Designing a Minibinder Against Riboflavin Synthase

A methionine on a glycine-rich loop was the landmark of this site on riboflavin synthase from an Acidobacteriota bacterium. The starting design, a helical minibinder of 73 residues, gathered aromatic and aliphatic side chains around it. All structures and binding effects described here were computed, and none was measured in a laboratory.

Target sequence: MFTGIISHVGRIAGREVRGDGATLRIASSVVHDSLGRGESLAVAGVCLTVESWDDIAFKVTVSPETLRRTRLGHLAPGQKVNLERALRAGDRMGGHIVQGHVDGLGCVRSVRSEGVSRILSLAAPAGLRPHLVDRGSVAVDGVSLTVTAVDAGGFEVTLIPETLRQTTLVDLKAGDTVNLEADMVSRYLANHLRFMNGEDESGSAASWLAAGGT

Starting binder sequence: SDDQWFDDLWDFFDRSIRGILTRRERRRIRRRLRRPFRALIRNAGDDAADADRIIRTLIPLYLRFVVEILRGR

Modelled complex:
């Protein structure tokens, strides 16, 4: 479980093909913060398992499905990625509920300044758009953001100075691809209200609650 | 403290429903979640696995309470 609050930025140091999947070597100061073997860590919003590390970098293995569905399949050495460690009991909790399960790819339509902030306009896949709600939450490359506008093809978010300083989002420009994860509450309510309005009897309340808890 | 962690966890859940429910409705959910939360943390540690288990257990209850309010409008 994650929050979408980024603590480290890493760089791709290497990529090794392993069958249909790949191993990524990611350079980051996070390796100095008592990493554990088997620890969950979000890489650009993708929940992965730390396999090993040295004084410079850590390694993760990425499944073929994850390579196809996320930006991780197209990362090259030198590219930056947002990093977040899995939430622990007693941790401060900013952001929103982020599972680290990317729903699809967005595309930057435009970036414009508004005072000290930037307005990021994103195209979103048709299957994701119903779950993007004005004033709702979304994770963009693992960063928790508030949706400030929606339209037929996508949405807008505001990048405040702290987000620009602490994340890879400062480097975004028109045409760039990003990982998107919808708020799981918005997804659950959309699915649940569809069943209520359609009068479908496809599951019990317990079944829907269990599925919504992913 | 356990009470502080519940307050932080509630703020975490609340951010997802501020645009959907009124302040009074959100307070009703908060009150209903406190007892299940206390039951779950009684024997829990502070590692990521225990935090994940507690949050995943509370999510279905939280979502049920949200739906109950929406149905009662």
């Amino acid at each position: 479980m994650f929050t979408g609050i980024i603590s480290h930025v890493g760089r791709i140091a290497g990529r090794e093909v392993r069958g249909d999947g790949a191993t990524l070597r990611i350079a980051s100061s996070v390796v100095h913060d008592s990493l554990g073997r088997g620890e969950s860590l979000a890489v650009a919003g993708v929940c992965l398992t730390v396999e090993s590390w040295d004084d410079i970098a850590f390694k993760v293995t990425v499944s073929p499905e994850t390579l196809r569905r996320t930006r991780l399949g197209h990362l090259a050495p030198g590219q930056k990625v947002n990093l977040e460690r899995a939430l622990r009991a007693g941790d401060r909790m900013g952001g929103h509920i982020v599972q680290g399960h990317v729903d699809g790819l967005g595309c930057v339509r435009s970036v414009r300044s508004e005072g000290v902030s930037r307005i990021l306009s994103l195209a979103a896949p048709a299957g994701l758009r119903p779950h993007l709600v004005d004033r709702g939450s979304v994770a963009v490359d693992g960063v928790s953001l508030t949706v400030t506008a929606v339209d037929a093809g996508g949405f807008e978010v505001t990048l405040i100075p702290e987000t620009l300083r602490q994340t890879t989002l400062v480097d975004l420009k028109a045409g760039d691809t990003v990982n998107l994860e919808a708020d799981m509450v918005s997804r659950y309510l959309a699915n649940h209200l569809r069943f209520m309005n359609g009068e479908d009897e496809s599951g019990s309340a317990a079944s829907w609650l269990a599925a919504g808890g992913t | 403290s356990d009470d502080q962690w519940f307050d932080d966890l509630w703020d975490f859940f609340d951010r997802s429903i501020r645009g959907i429910l009124t302040r009074r409705e959100r307070r009703r959910i908060r009150r209903r979640l406190r007892r299940p939360f206390r039951a779950l943390i009684r024997n829990a540690g502070d590692d990521a696995a225990d935090a994940d288990r507690i949050i995943r257990t509370l999510i279905p209850l939280y979502l049920r309470f949200v739906v109950e309010i929406l149905r009662g409008r």

The binder's first helix lay against that methionine, Met93, and nearby Ile97. A binder loop met the target's Ala89, and the third helix followed the target helix running from Met184 to Met196. Each design was compared with the parent sequence, meaning the best one found up to that point.

The first design changed aspartate 47 to serine and leucine 63 to valine, and it came out ahead in the prediction. The binder's Asp47 had only grazed the target loop, whereas Ser47 formed a backbone hydrogen bond with the target's Ala89. Binder position 63 kept its contact with the target's Tyr188 and traded Val185 for Leu189 and His192. The shorter side chain may have let the helices settle together, although either edit could have supplied the gain. Both entered the parent sequence.

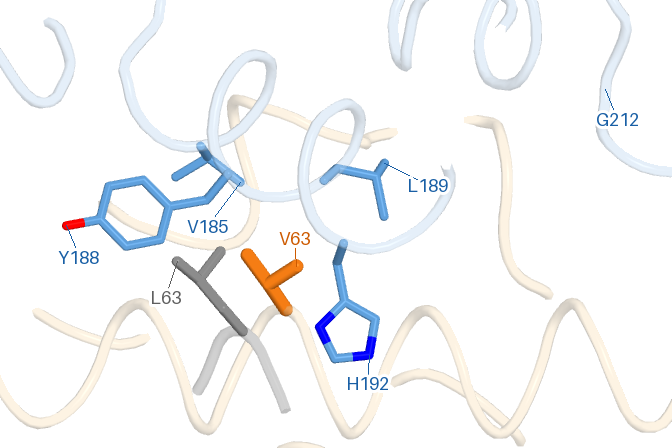
Leucine 63 to valine, with the old side chain in gray, the new one in orange, and target residues including Val185, Tyr188, Leu189 and His192 in blue. Throughout, dashed lines are the polar contacts of just the one model drawn; only those that persist from model to model count as bonds in the text.

With isoleucine 55 to leucine and isoleucine 59 to leucine, predicted affinity decreased. Binder position 55 still touched the target's Met1, and position 59 still touched Met184 and Tyr188, so the contacts did not explain the loss. The branching of isoleucine may simply have fitted better.

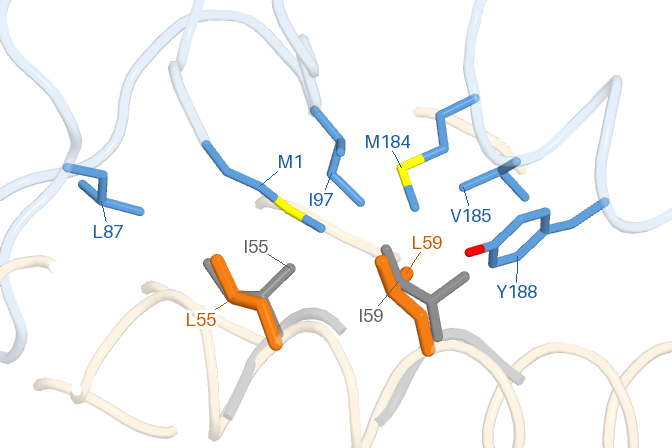
Isoleucine 55 to leucine and isoleucine 59 to leucine, near the target's Met1, Met184 and Tyr188.

Serine 16 to aspartate, combined with isoleucine 59 to arginine, was strongly disfavored by the calculation. The binder's Ser16 had hydrogen bonded to the target's Asp183, and Asp16 instead brought two negative charges together. Arg59 gave up isoleucine's close fit against the target's Met184 and Tyr188 and only brushed its surroundings. Charge repulsion and lost hydrophobic packing were both plausible causes.

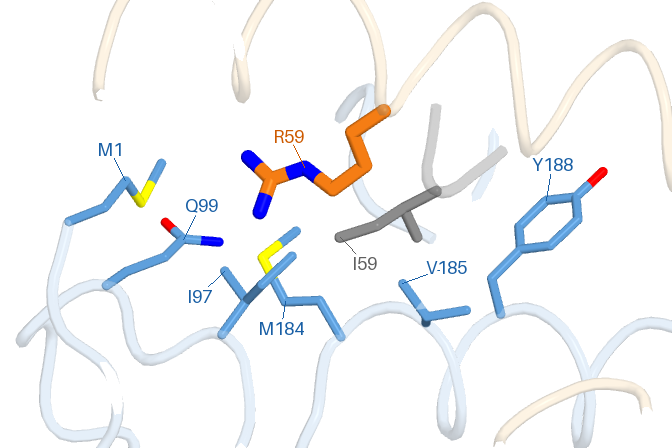
Isoleucine 59 to arginine, among target residues including Met184, Val185 and Tyr188.

For alanine 48 to leucine with aspartate 50 to glycine, the predicted effect was negative. The binder's Leu48 reached the target's Ala86 and Arg88 more firmly than alanine had, while Gly50 lost a faint contact with Ala89. Nearby, the binder's Asp46 lost its salt bridge to Arg88 and its backbone hydrogen bond with Ala89. Added bulk, or a glycine loosening the helix, may have unsettled the binder loop.

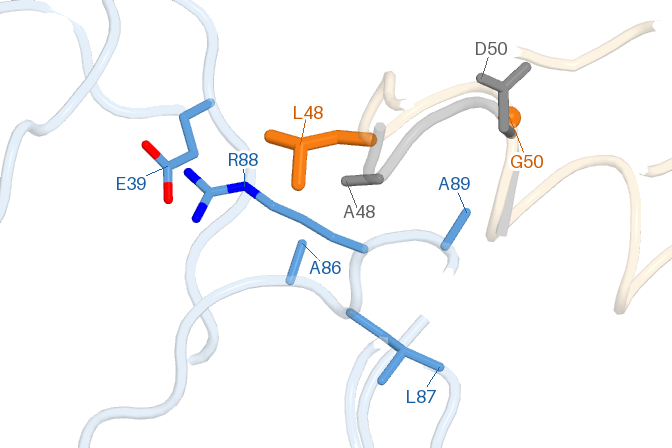
Alanine 48 to leucine and aspartate 50 to glycine, beside the target's Ala86, Arg88 and Ala89.

The next design, aspartate 46 to glutamate and alanine 48 to glycine, came out behind in the prediction. The binder's Asp46 had held the target's Arg88 and Ala89 through a salt bridge and backbone hydrogen bonds. Glu46 carried the same charge but hardly reached either residue, and the binder's Ser47 lost its bond to Ala89 too. Gly48, like alanine, made little contact. This suggested that the loop needed a particular geometry, which the longer acid or the flexible glycine disturbed.

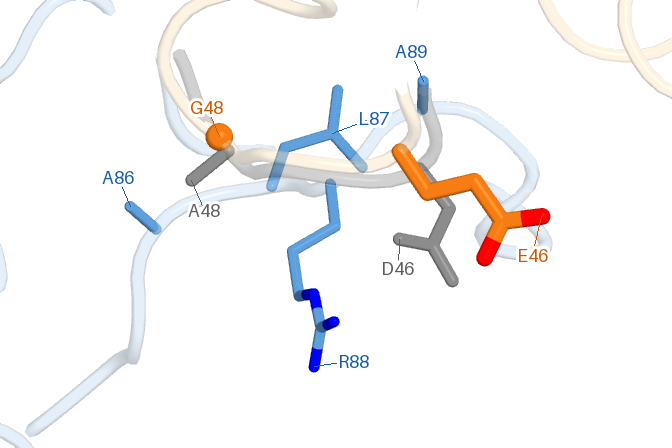
Aspartate 46 to glutamate and alanine 48 to glycine, along the target loop from Ala86 to Ala89.

Leucine 9 to tyrosine and leucine 70 to isoleucine left predicted affinity about the same. The binder's Tyr9 stayed against the target's Met93 and added a hydrogen bond to the backbone of Ala89. However, the binder's Trp5 lost its contact with Met93 and its bond to the backbone of Asp91, so gains and losses may have cancelled. Ile70 rested on the target's Trp208 as leucine had. Neither edit was kept.

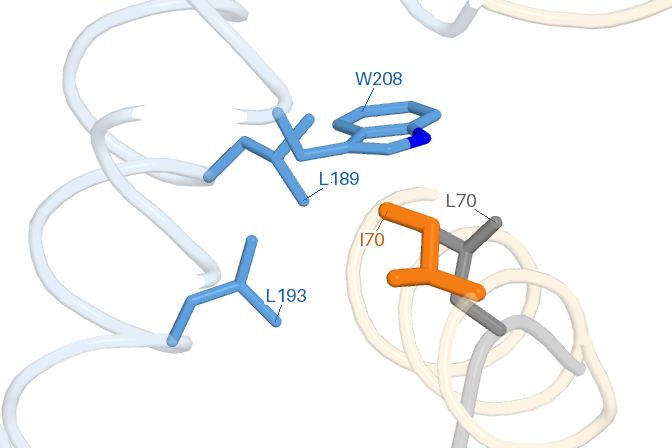
Leucine 70 to isoleucine, with the target's Leu189, Leu193 and Trp208.

The calculation disfavored alanine 48 to arginine together with leucine 70 to arginine. The binder's Arg48 reached much farther than alanine, making a salt bridge with the target's Glu39 and a hydrogen bond to the backbone of Ala86. It also came close to the target's Arg85 and Arg88, and that repulsion may have outweighed the new bonds. Arg70 kept the contact with the target's Trp208 and added Gly212.

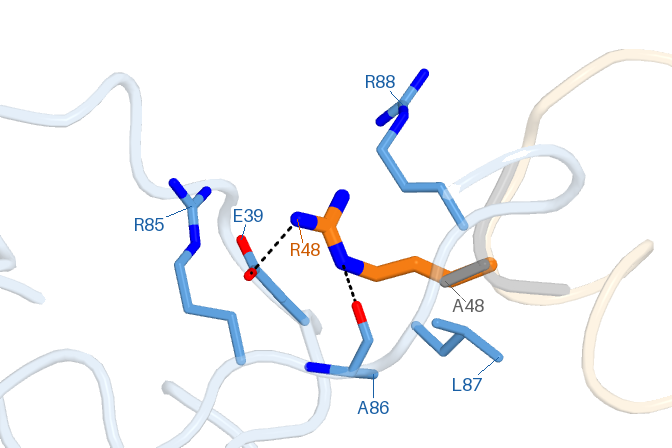
Alanine 48 to arginine, near the target's Glu39, Arg85, Ala86 and Arg88.

When tyrosine 62 to glutamate accompanied leucine 70 to arginine, the predicted effect was neutral, and the parent sequence was retained. The binder's Glu62 largely let go of the target's Val185, while Arg70 again lay against Trp208. Both positions appeared tolerant, which made Arg48 the likelier source of the previous design's loss.

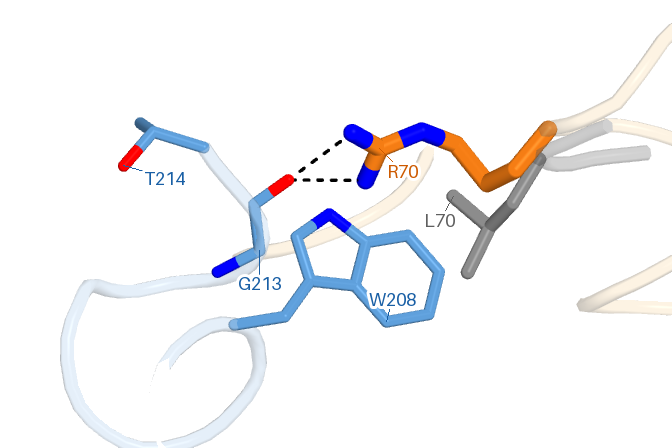
Leucine 70 to arginine, beside the target's Trp208, Gly213 and Thr214.

With phenylalanine 12 to alanine and serine 16 to valine, predicted affinity increased greatly. The binder's Phe12 had spread across the target's Thr3, Met93, Gly95, His96 and Ile97, whereas Ala12 touched only Ile97. Val16 gave up serine's hydrogen bond to the target's Asp183 and sat against Val185 and Ser186. Removing the ring may have relieved crowding, and valine may have suited the nonpolar Val185 better, but their contributions could not be separated. Both edits joined the parent sequence.

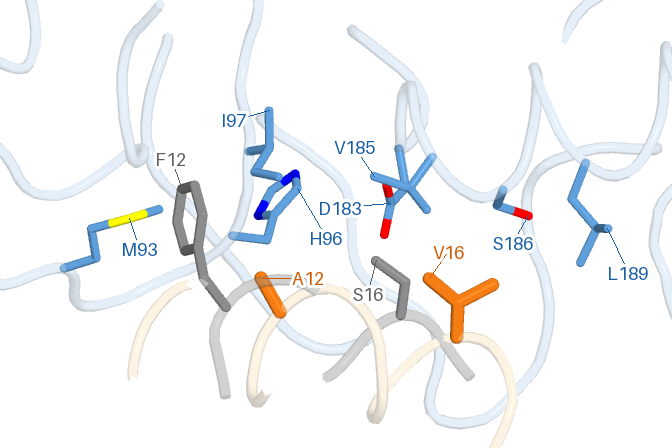
Phenylalanine 12 to alanine and serine 16 to valine, with target residues including Met93, Ile97, Asp183 and Val185.

Phenylalanine 13 to proline with alanine 51 to aspartate fell far behind in the prediction. The binder's Phe13 had bridged the target's Ile97 and Val185, and Ala51 had nestled against Leu87, Arg88 and Ala89. The edited binder could not be placed reliably, so its new contacts were unknown. Proline could have disrupted the first helix, and aspartate could have forced a charge into a snug space.

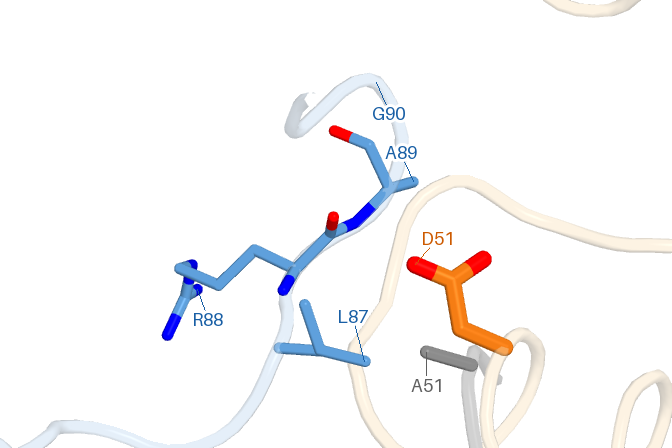
Alanine 51 to aspartate, beside the target loop from Leu87 to Gly90.

The predicted effect of aspartate 8 to tryptophan and proline 60 to serine was negative. The binder's Asp8 had formed a salt bridge with the target's Arg92 and a hydrogen bond to the backbone of Met93. Trp8 covered a broad patch, including Leu87, Met93, His96 and Ile97, and bonded to the backbone of Gly94. Yet the salt bridge disappeared, as did the link from the binder's Arg15 to the target's Gly95. Ser60 lost only a marginal contact with the target's Tyr188. The extra surface apparently did not make up for these losses.

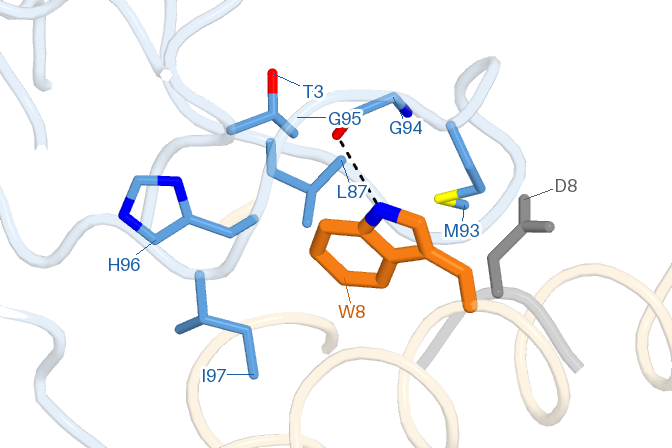
Aspartate 8 to tryptophan, among target residues including Leu87, Met93, Gly94 and Ile97.

Tryptophan 5 to aspartate and arginine 71 to histidine came out level with the parent sequence in the prediction and were not adopted. The binder's Trp5 had lain over the target's Ala89, Gly90 and Met93 and bonded to the backbone of Asp91, while Asp5 kept only Gly90. His71 preserved arginine's contact with the target's Met196. The binder's Asp46 also lost its bond to the target's Ala89, so the contacts gave no clear reason for the tie.

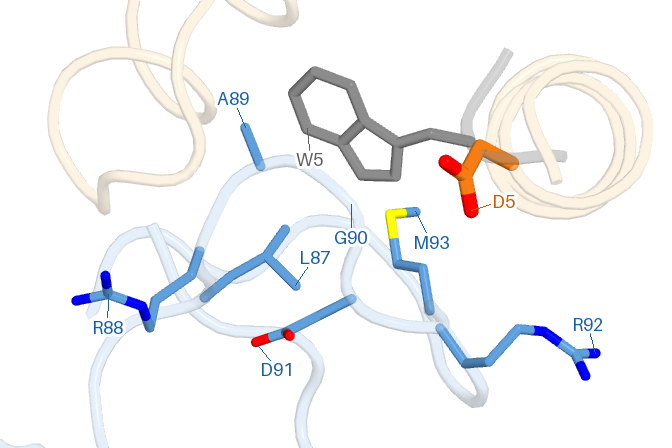
Tryptophan 5 to aspartate, along the target loop from Leu87 to Met93.

Predicted affinity decreased sharply with isoleucine 20 to tyrosine and glycine 45 to alanine. The binder's Ile20 had just skimmed the target's Leu209, whereas Tyr20 pressed against Leu189 and Leu193. Ala45 remained as marginal to the target's Ala89 as glycine had been. The binder shifted, its Ala12 left the target's Ile97, and its Asp46 approached the like-charged Asp91 of the target. The new ring may have acted as a wedge, or the loop may have needed glycine's backbone freedom.

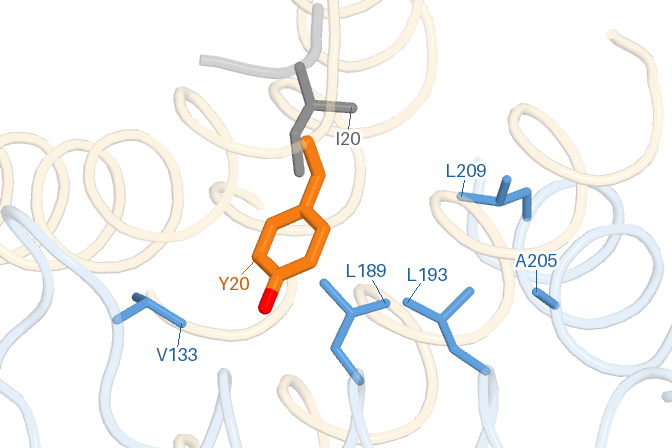
Isoleucine 20 to tyrosine, near the target's Leu189, Leu193 and Leu209.

Valine 16 to proline with isoleucine 17 to methionine was disfavored by the calculation. The binder's Pro16 lost valine's hold on the target's Val185 and Ser186. Met17 reached the target's Leu209, where isoleucine had only brushed Leu189. That contact seemed too little to offset the lost packing and proline's tendency to distort a helix.

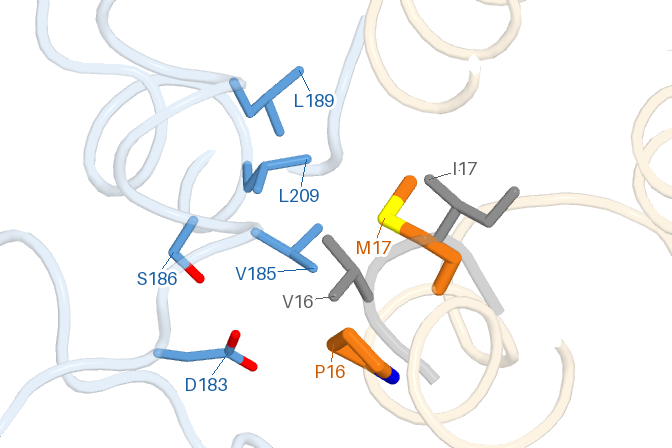
Valine 16 to proline and isoleucine 17 to methionine, with the target's Val185, Ser186, Leu189 and Leu209.

For alanine 12 to threonine and glycine 45 to isoleucine, the predicted effect was strongly negative. Binder position 12 moved from the target's Ile97 to His96, while Ile45 still scarcely met Ala89. The binder shifted, its Phe13 left Ile97, and its Asp46 lost both its salt bridge and its hydrogen bond to the target's Arg88. Both designs that replaced Gly45 thus displaced the binder, hinting that glycine shaped the loop, though each carried a second edit.

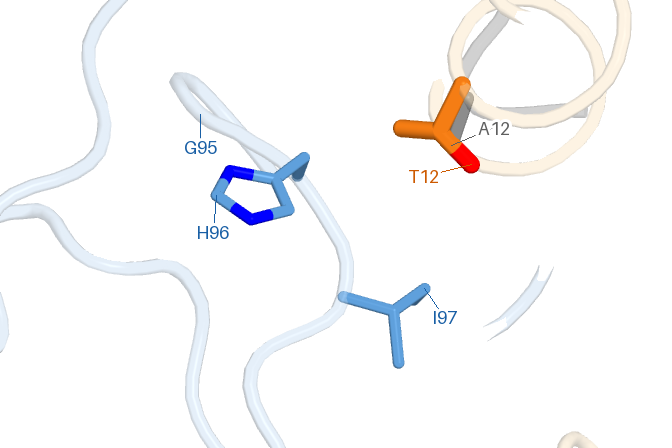
Alanine 12 to threonine, beside the target's Gly95, His96 and Ile97.

The best design overall carried phenylalanine 12 to alanine, serine 16 to valine, aspartate 47 to serine and leucine 63 to valine. It came out far ahead of the starting design in the prediction, with a confidently modelled interface.

Final binder sequence: SDDQWFDDLWDAFDRVIRGILTRRERRRIRRRLRRPFRALIRNAGDSAADADRIIRTLIPLYVRFVVEILRGR

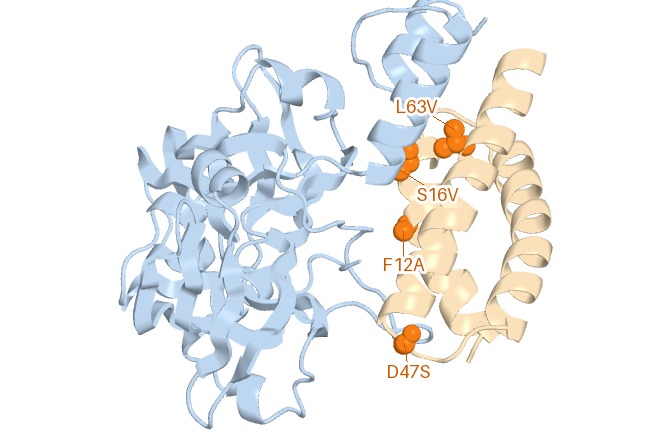
The final complex, with the target in pale blue, the binder in pale orange and the side chains that differ from the start as orange spheres.

Because the edits came in pairs, lessons about single positions remained inferences. Along the target's Ile97 and the helix bearing Met184, Val185, Tyr188 and Leu189, the predictions favored closely fitting nonpolar side chains on the binder: small Ala12, aromatic Phe13, and branched Val16, Ile55, Ile59 and Val63. Along the target loop, they favored Asp8 paired with Arg92, Asp46 paired with Arg88, Ser47 bonding through its backbone to Ala89, glycine at 45 and alanines at 48 and 51. Binder positions 5, 9, 62, 70 and 71 tolerated the substitutions tried.

The predictions argued against an acid facing the target's Asp183, a base near its Arg85 and Arg88, charges at binder positions 51 and 59, prolines in the first helix, and large side chains at binder positions 8, 12, 20 and 48. On this target they favored a compact fit that preserved the loop's polar bonds over added contact surface.